# Reading the interface between a minibinder and a DUF1805 protein

A phenylalanine on a loop stands out at this binding site, offering its aromatic ring between the target's strands and a helix. The target is a DUF1805 domain-containing protein from Methanosarcinaceae, and the binder is a helical minibinder of 89 residues. All structures and effects on binding described here are computed, not measured.

Target sequence: MIFETLEIDGKMFDAYSISLKPAPFLLIRSADKSFLACGFLDIAAADNLNACAAKVKGVKTFDDMLKAEVIAVTKEAEAKGVKVGMTGKEALLKF

Starting binder sequence: MSRKEAIKIKKELKDMLDKVEDKDDIKKVLEKVLAFLETVKEEDPEIKKFIPKIKALLNAPLGQLLLAMITAMGHADQMLQKYIAQENN

Structure prediction before any mutation:
Amino acid sequence: MIFETLEIDGKMFDAYSISLKPAPFLLIRSADKSFLACGFLDIAAADNLNACAAKVKGVKTFDDMLKAEVIAVTKEAEAKGVKVGMTGKEALLKF
Amino acid sequence: MSRKEAIKIKKELKDMLDKVEDKDDIKKVLEKVLAFLETVKEEDPEIKKFIPKIKALLNAPLGQLLLAMITAMGHADQMLQKYIAQENN
């Protein structure tokens, strides 16, 4: 596992890369438990758990996640103003 | 729970995450996190509410199991930070 702390516009995030085959699972979590995750995430299940989450795909690094397009959001994330089509960075800043 | 116990649990979870390579490893982390959440469930109604939902995902496919681990870790981290921050010794 790789762990980094990220600061974006004065906000602090914890970034995790979990070593799974065939590709790592990438996650960036805010202080309030909201998170941005890569394409392994089951967003419908996240909704069922009332998670505040957004999903990106086609990412290999944490920087990729920040630049990638959000392709799915949970209801709690939508309530915070996170929308499909935003960058991962824009989504994280609304958490 | 004491600050020392919370630091130990946080370290144990990080060490387990560092060794994750497959679905079975994720399940082991989730089981450890769930055991912790069971010990603190009476302190937070939100944790008590989520425990049955997380238990239902213990044998789920990888995507749902990852979700269960992530959300459970979020709850655990918040509780562990509360215990770590409360002592000023």

That phenylalanine, F40, belongs to a hydrophobic target surface that includes L20, F25, L27, F35 and L49, with charged R29, K33 and D42 nearby. The binder meets it mainly through helix 4. Each candidate is built from the best design so far and compared with it, and mutated positions always belong to the binder.

## Q to K at position 64 and I to A at position 70

On helix 4, Q64 rests against target D42 and A45, while I70 meets target F25, L27 and F35. The candidate ranks far higher, and both mutations are carried forward.

K64 keeps the same neighbours, and A70 retains L27 and F35. Binder G63 gains a backbone-to-backbone hydrogen bond with target D42, while binder L17 and M69 reach target I18 and F25, respectively. Alanine may let the helix settle closer, and lysine may suit the acidic D42, but their contributions cannot be separated.

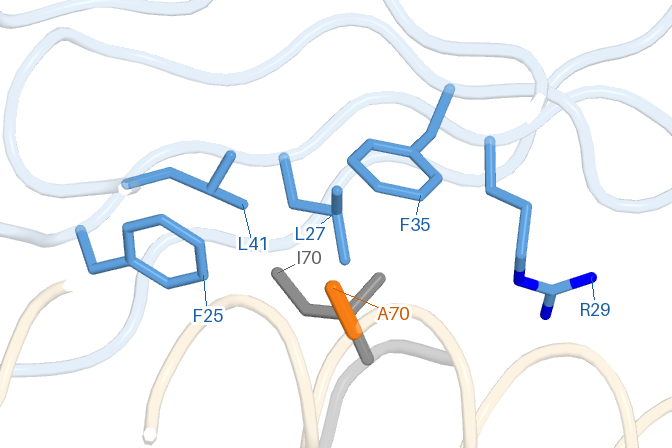
I to A at position 70, with the old side chain gray, the new one orange, and target F25, L27, R29, F35 and L41 blue. These views use one predicted model apiece and draw its polar contacts as dashes; the text goes by what most predictions agree on, which may be fewer bonds.

## K to I at position 64 and M to Q at position 73

K64 lies against target D42 and A45, and M73, further along helix 4, touches target Y16. Predicted binding is much weaker, so neither mutation stays.

The binder cannot be placed reliably, leaving no new contacts to read. Putting a hydrocarbon beside an aspartate could be costly, as could giving tyrosine a more polar partner.

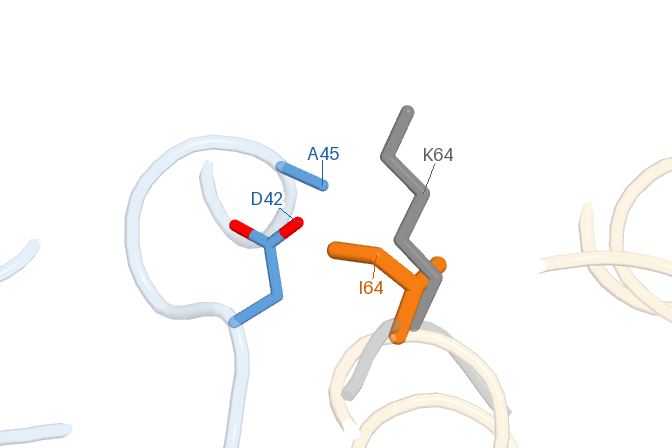
K to I at position 64, overlaid on the earlier design's pose beside target D42 and A45.

## L to A at position 66

L66 on helix 4 nestles among target L20, F25 and F40. This mutation is predicted to diminish binding sharply, and leucine stays.

No trustworthy arrangement of the complex emerges. Alanine is probably too short to fill the space between these hydrophobic side chains.

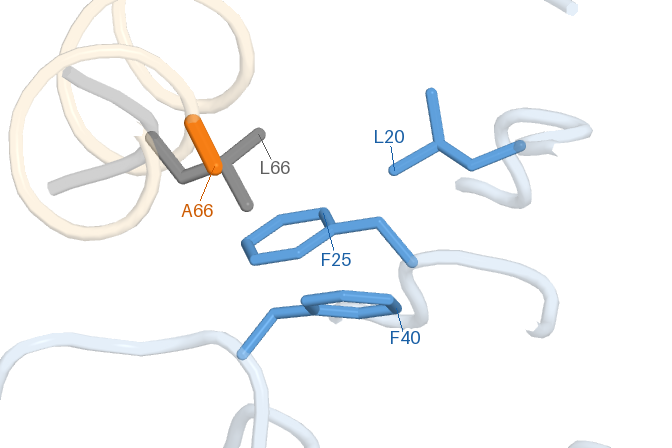
L to A at position 66, with target L20, F25 and F40.

## H to Q at position 75 and Q to K at position 78

Both helix 4 residues touch target K33, and Q78 also hydrogen-bonds to it. The pair ranks far lower and is dropped.

Neither new residue holds a stable contact, and the binder also loses contacts with target I18 and Y16 and its backbone bond to D42. Repulsion between binder K78 and target K33 is plausible, although losing the histidine may contribute.

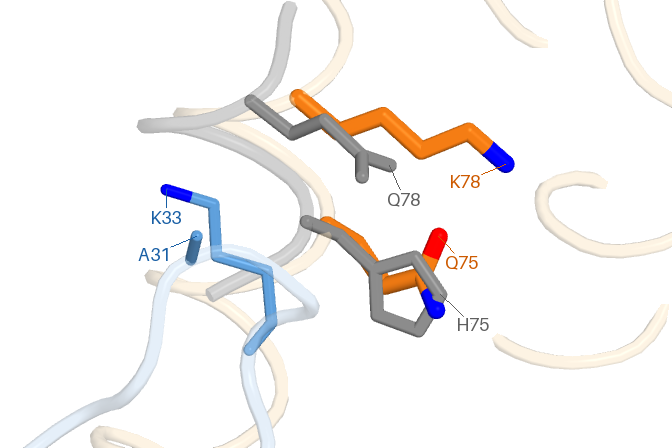
Q to K at position 78 and H to Q at position 75, with target A31 and K33.

## L to M at position 17 and G to M at position 63

L17 on helix 1 contacts target M1 and I18, while G63 on helix 4 makes the backbone bond to target D42. Predicted binding falls steeply, and both mutations are discarded.

M17 now meets target M1 and Y16. M63 reaches target F25 and F40, but the backbone bond disappears, and binder K64, L66 and M69 lose target D42, F40 and F25, respectively. A side chain at position 63 may lever the helix out of place, though this pair does not isolate that effect.

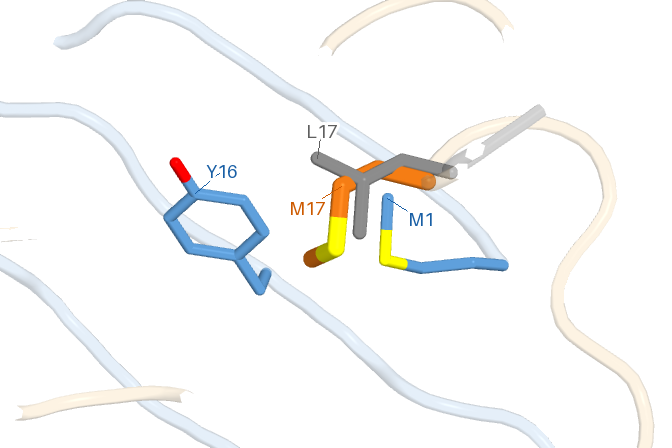
L to M at position 17, with the old binder overlaid on the new pose near target M1 and Y16.

## K to I at position 64

K64, the neighbour of target D42 and A45, now changes alone. The candidate ranks far lower, so lysine remains.

There is no dependable model of the complex. This mutation is evidently damaging without any change at position 73, perhaps because branched, nonpolar isoleucine is a poor companion for a carboxylate.

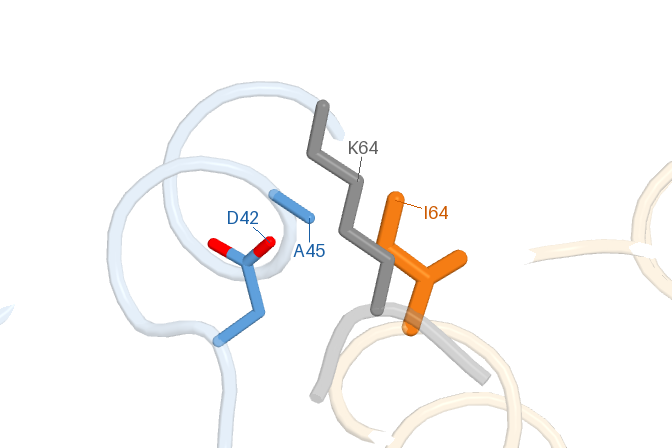
K to I at position 64, with target D42 and A45.

## K to Y at position 64

An aromatic ring replaces the same lysine beside target D42 and A45. Predicted binding is much weaker, and the mutation is set aside.

The binder's placement is again uncertain. Despite its hydroxyl, tyrosine may be too bulky and hydrophobic for this spot.

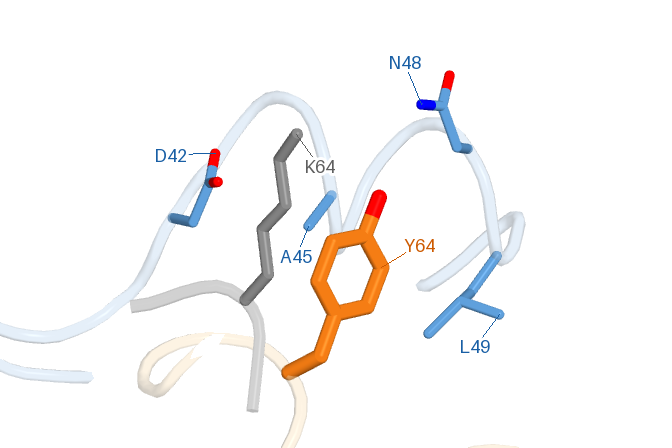
K to Y at position 64, with target D42, A45, N48 and L49.

## G to F at position 63

G63 bonds through its backbone to that of target D42. Phenylalanine here is predicted to diminish binding greatly, so glycine is retained.

No reliable pose shows what the ring does. Together with the methionine candidate, this suggests that the close approach of the two backbones leaves little room for a large side chain.

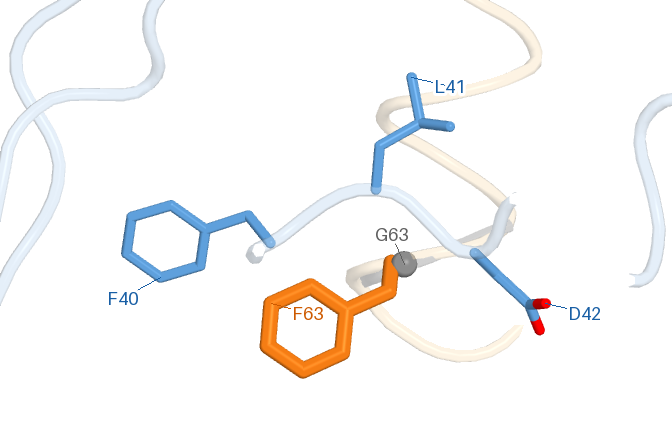
G to F at position 63, overlaid on the earlier design's pose beside target F40, L41 and D42.

## L to R at position 57 and D to E at position 77

L57 on helix 3 grazes target L49. D77 on helix 4 hydrogen-bonds to target Y16 and forms a salt bridge with target R29. Together the mutations rank far lower and are left behind.

The complex is too uncertain to inspect. Arginine may bring charge onto a hydrophobic patch, or glutamate's extra length may upset the polar contacts.

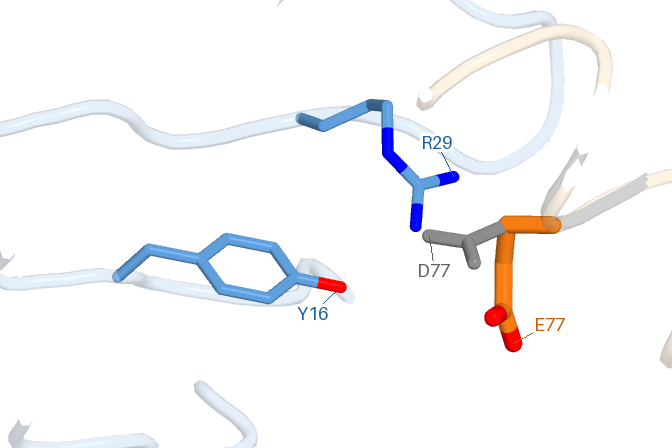
D to E at position 77, overlaid on the earlier design's pose beside target Y16 and R29.

## L to V at position 66

L66, seated among target L20, F25 and F40, becomes shorter while staying hydrophobic. Predicted binding is far weaker, and leucine keeps its place.

V66 touches both phenylalanines but misses L20. Among other shifts, binder D77 loses its bond to target Y16 and sits near the like-charged target D14. As with alanine, the likely problem is insufficient reach.

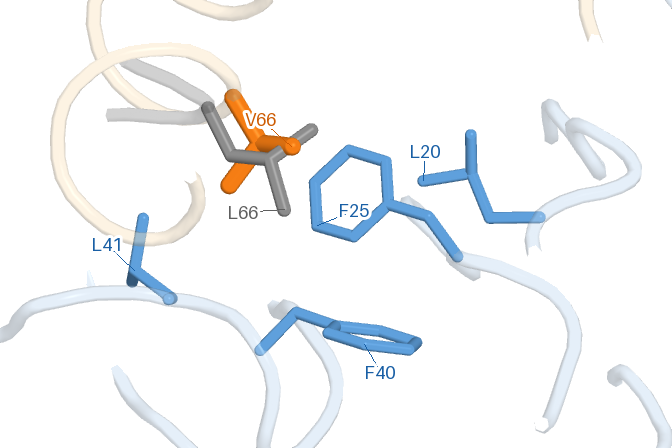
L to V at position 66, with target L20, F25, F40 and L41.

## L to A at position 67

L67 on helix 4 presses against target L41, A45, A46 and L49. The mutation is predicted to boost binding greatly, making this the best design so far.

A67 keeps all those partners except L49, which binder F50 now touches. Binder D18 reaches target M1, while binder T71 leaves target F35. Leucine probably crowds this position, so neighbouring residues on one helix can need quite different sizes.

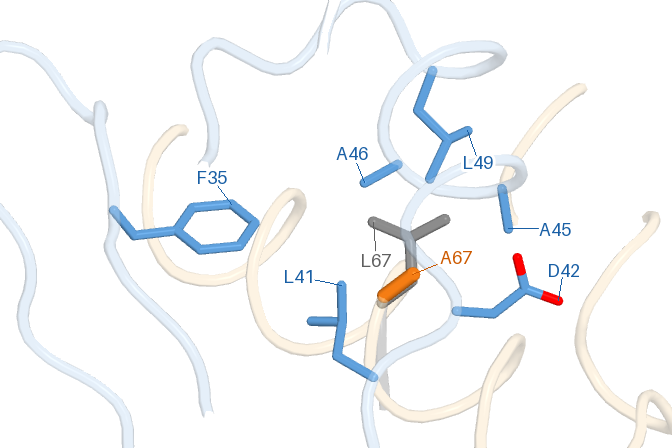
L to A at position 67, with target F35, L41, D42, A45, A46 and L49.

## T to Q at position 71 and Q to E at position 78

On helix 4, T71 contacts target L49 and Q78 hydrogen-bonds to target K33. The ranking is essentially unchanged, and the pair is not adopted.

Q71 shifts to target A51, E78 forms a salt bridge with K33, and the backbone of binder A70 bonds to target R29. Binder H75 loses K33, however. New polar contacts may barely repay the cost of shedding water.

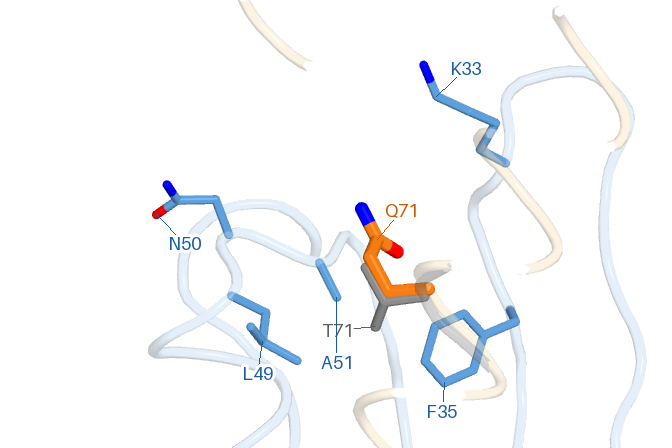
T to Q at position 71, with target K33, F35, L49, N50 and A51.

## K to M at position 14 and I to G at position 54

K14 on helix 1 touches target M1, and I54 on helix 3 leans on target L49. Predicted binding is stronger, and both mutations join the best design so far.

M14 lies against target F3 and Y16, G54 only brushes L49, and binder D18 gains a hydrogen bond to the backbone of target M1. Flexible, nonpolar methionine plausibly suits the aromatic rings, but neither mutation can take the credit alone.

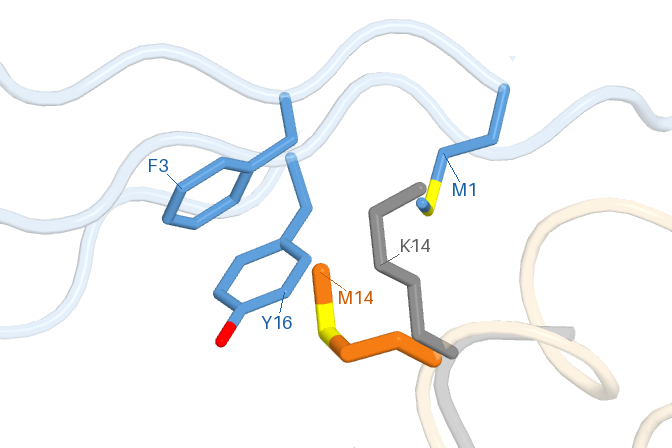
K to M at position 14, with target M1, F3 and Y16.

## K to R at position 53 and Q to F at position 78

K53 on helix 3 touches target L49 and hydrogen-bonds to the backbone of target N48, while Q78 bonds to target K33. This candidate ranks about level and is not kept.

R53 only skims target N48, L49 and N50, and F78 rests against K33. Both hydrogen bonds vanish, suggesting that they contribute little or that their loss is offset.

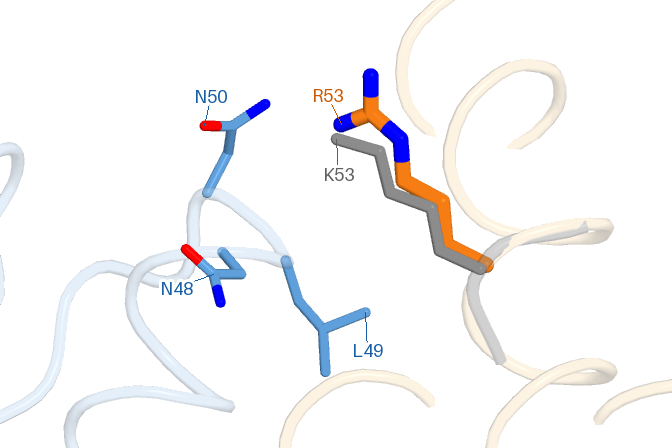
K to R at position 53, with target N48, L49 and N50.

## A to E at position 60 and T to A at position 71

A60 sits in a loop without a persistent target partner, and T71 touches target L49. Predicted binding holds about steady, leaving the best design so far unchanged.

E60 likewise finds no partner, A71 lightly meets target F35, L49 and A51, and binder L62 gains target L20. Both mutated positions appear fairly tolerant.

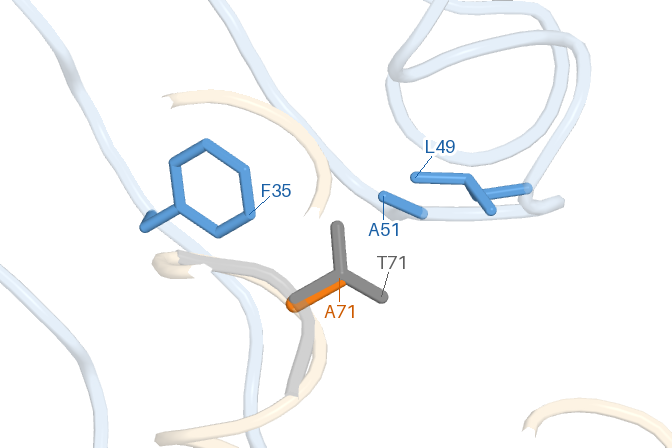
T to A at position 71, with target F35, L49 and A51.

## K to H at position 64 and Q to E at position 78

K64 contacts target D42 and A45, and Q78 bonds to target K33. The mutations make little difference to the ranking and are not carried forward.

H64 keeps lysine's neighbours, and E78 again forms a salt bridge with K33 as binder H75 loses that contact. Histidine is polar but often uncharged, so polarity may matter more at position 64 than a full positive charge.

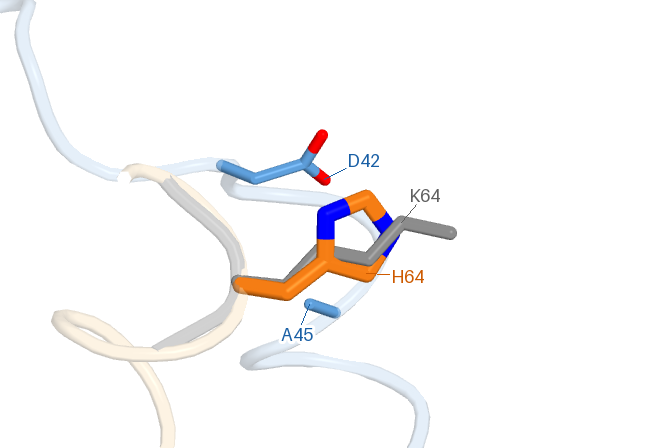
K to H at position 64, with target D42 and A45.

## The best design overall

The best design ranks far higher than the start and has a confidently predicted interface. It combines K to M at position 14, I to G at position 54, Q to K at position 64, L to A at position 67 and I to A at position 70.

Final binder sequence: MSRKEAIKIKKELMDMLDKVEDKDDIKKVLEKVLAFLETVKEEDPEIKKFIPKGKALLNAPLGKLLAAMATAMGHADQMLQKYIAQENN

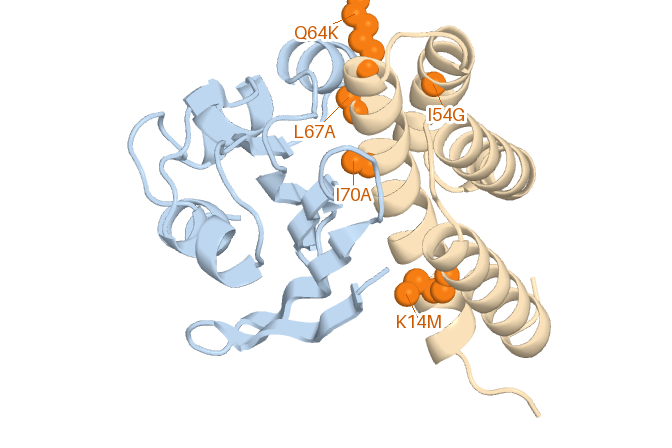
The whole final complex, with the target pale blue, the binder pale orange and side chains that differ from the start as orange spheres.

## What this target wants from a binder

The predictions favor a closely seated helix 4. That means glycine at position 63 for the backbone bond to target D42, leucine at 66 to span target L20, F25 and F40, and alanine at 67 against the target's helix. Position 64 suits a polar residue such as lysine or histidine. Alanine at 70, facing target L27 and F35, and methionine at 14, facing target F3 and Y16, are also favored, though each is supported only as part of a pair.

At the polar edge, the predictions support keeping binder D77 opposite target R29, while positions 71 and 78 accept several side chains. They argue against large residues at 63, isoleucine or tyrosine at 64, shorter residues at 66 and leucine's bulk at 67. More tentatively, they discourage lysine at 78, where it would face target K33.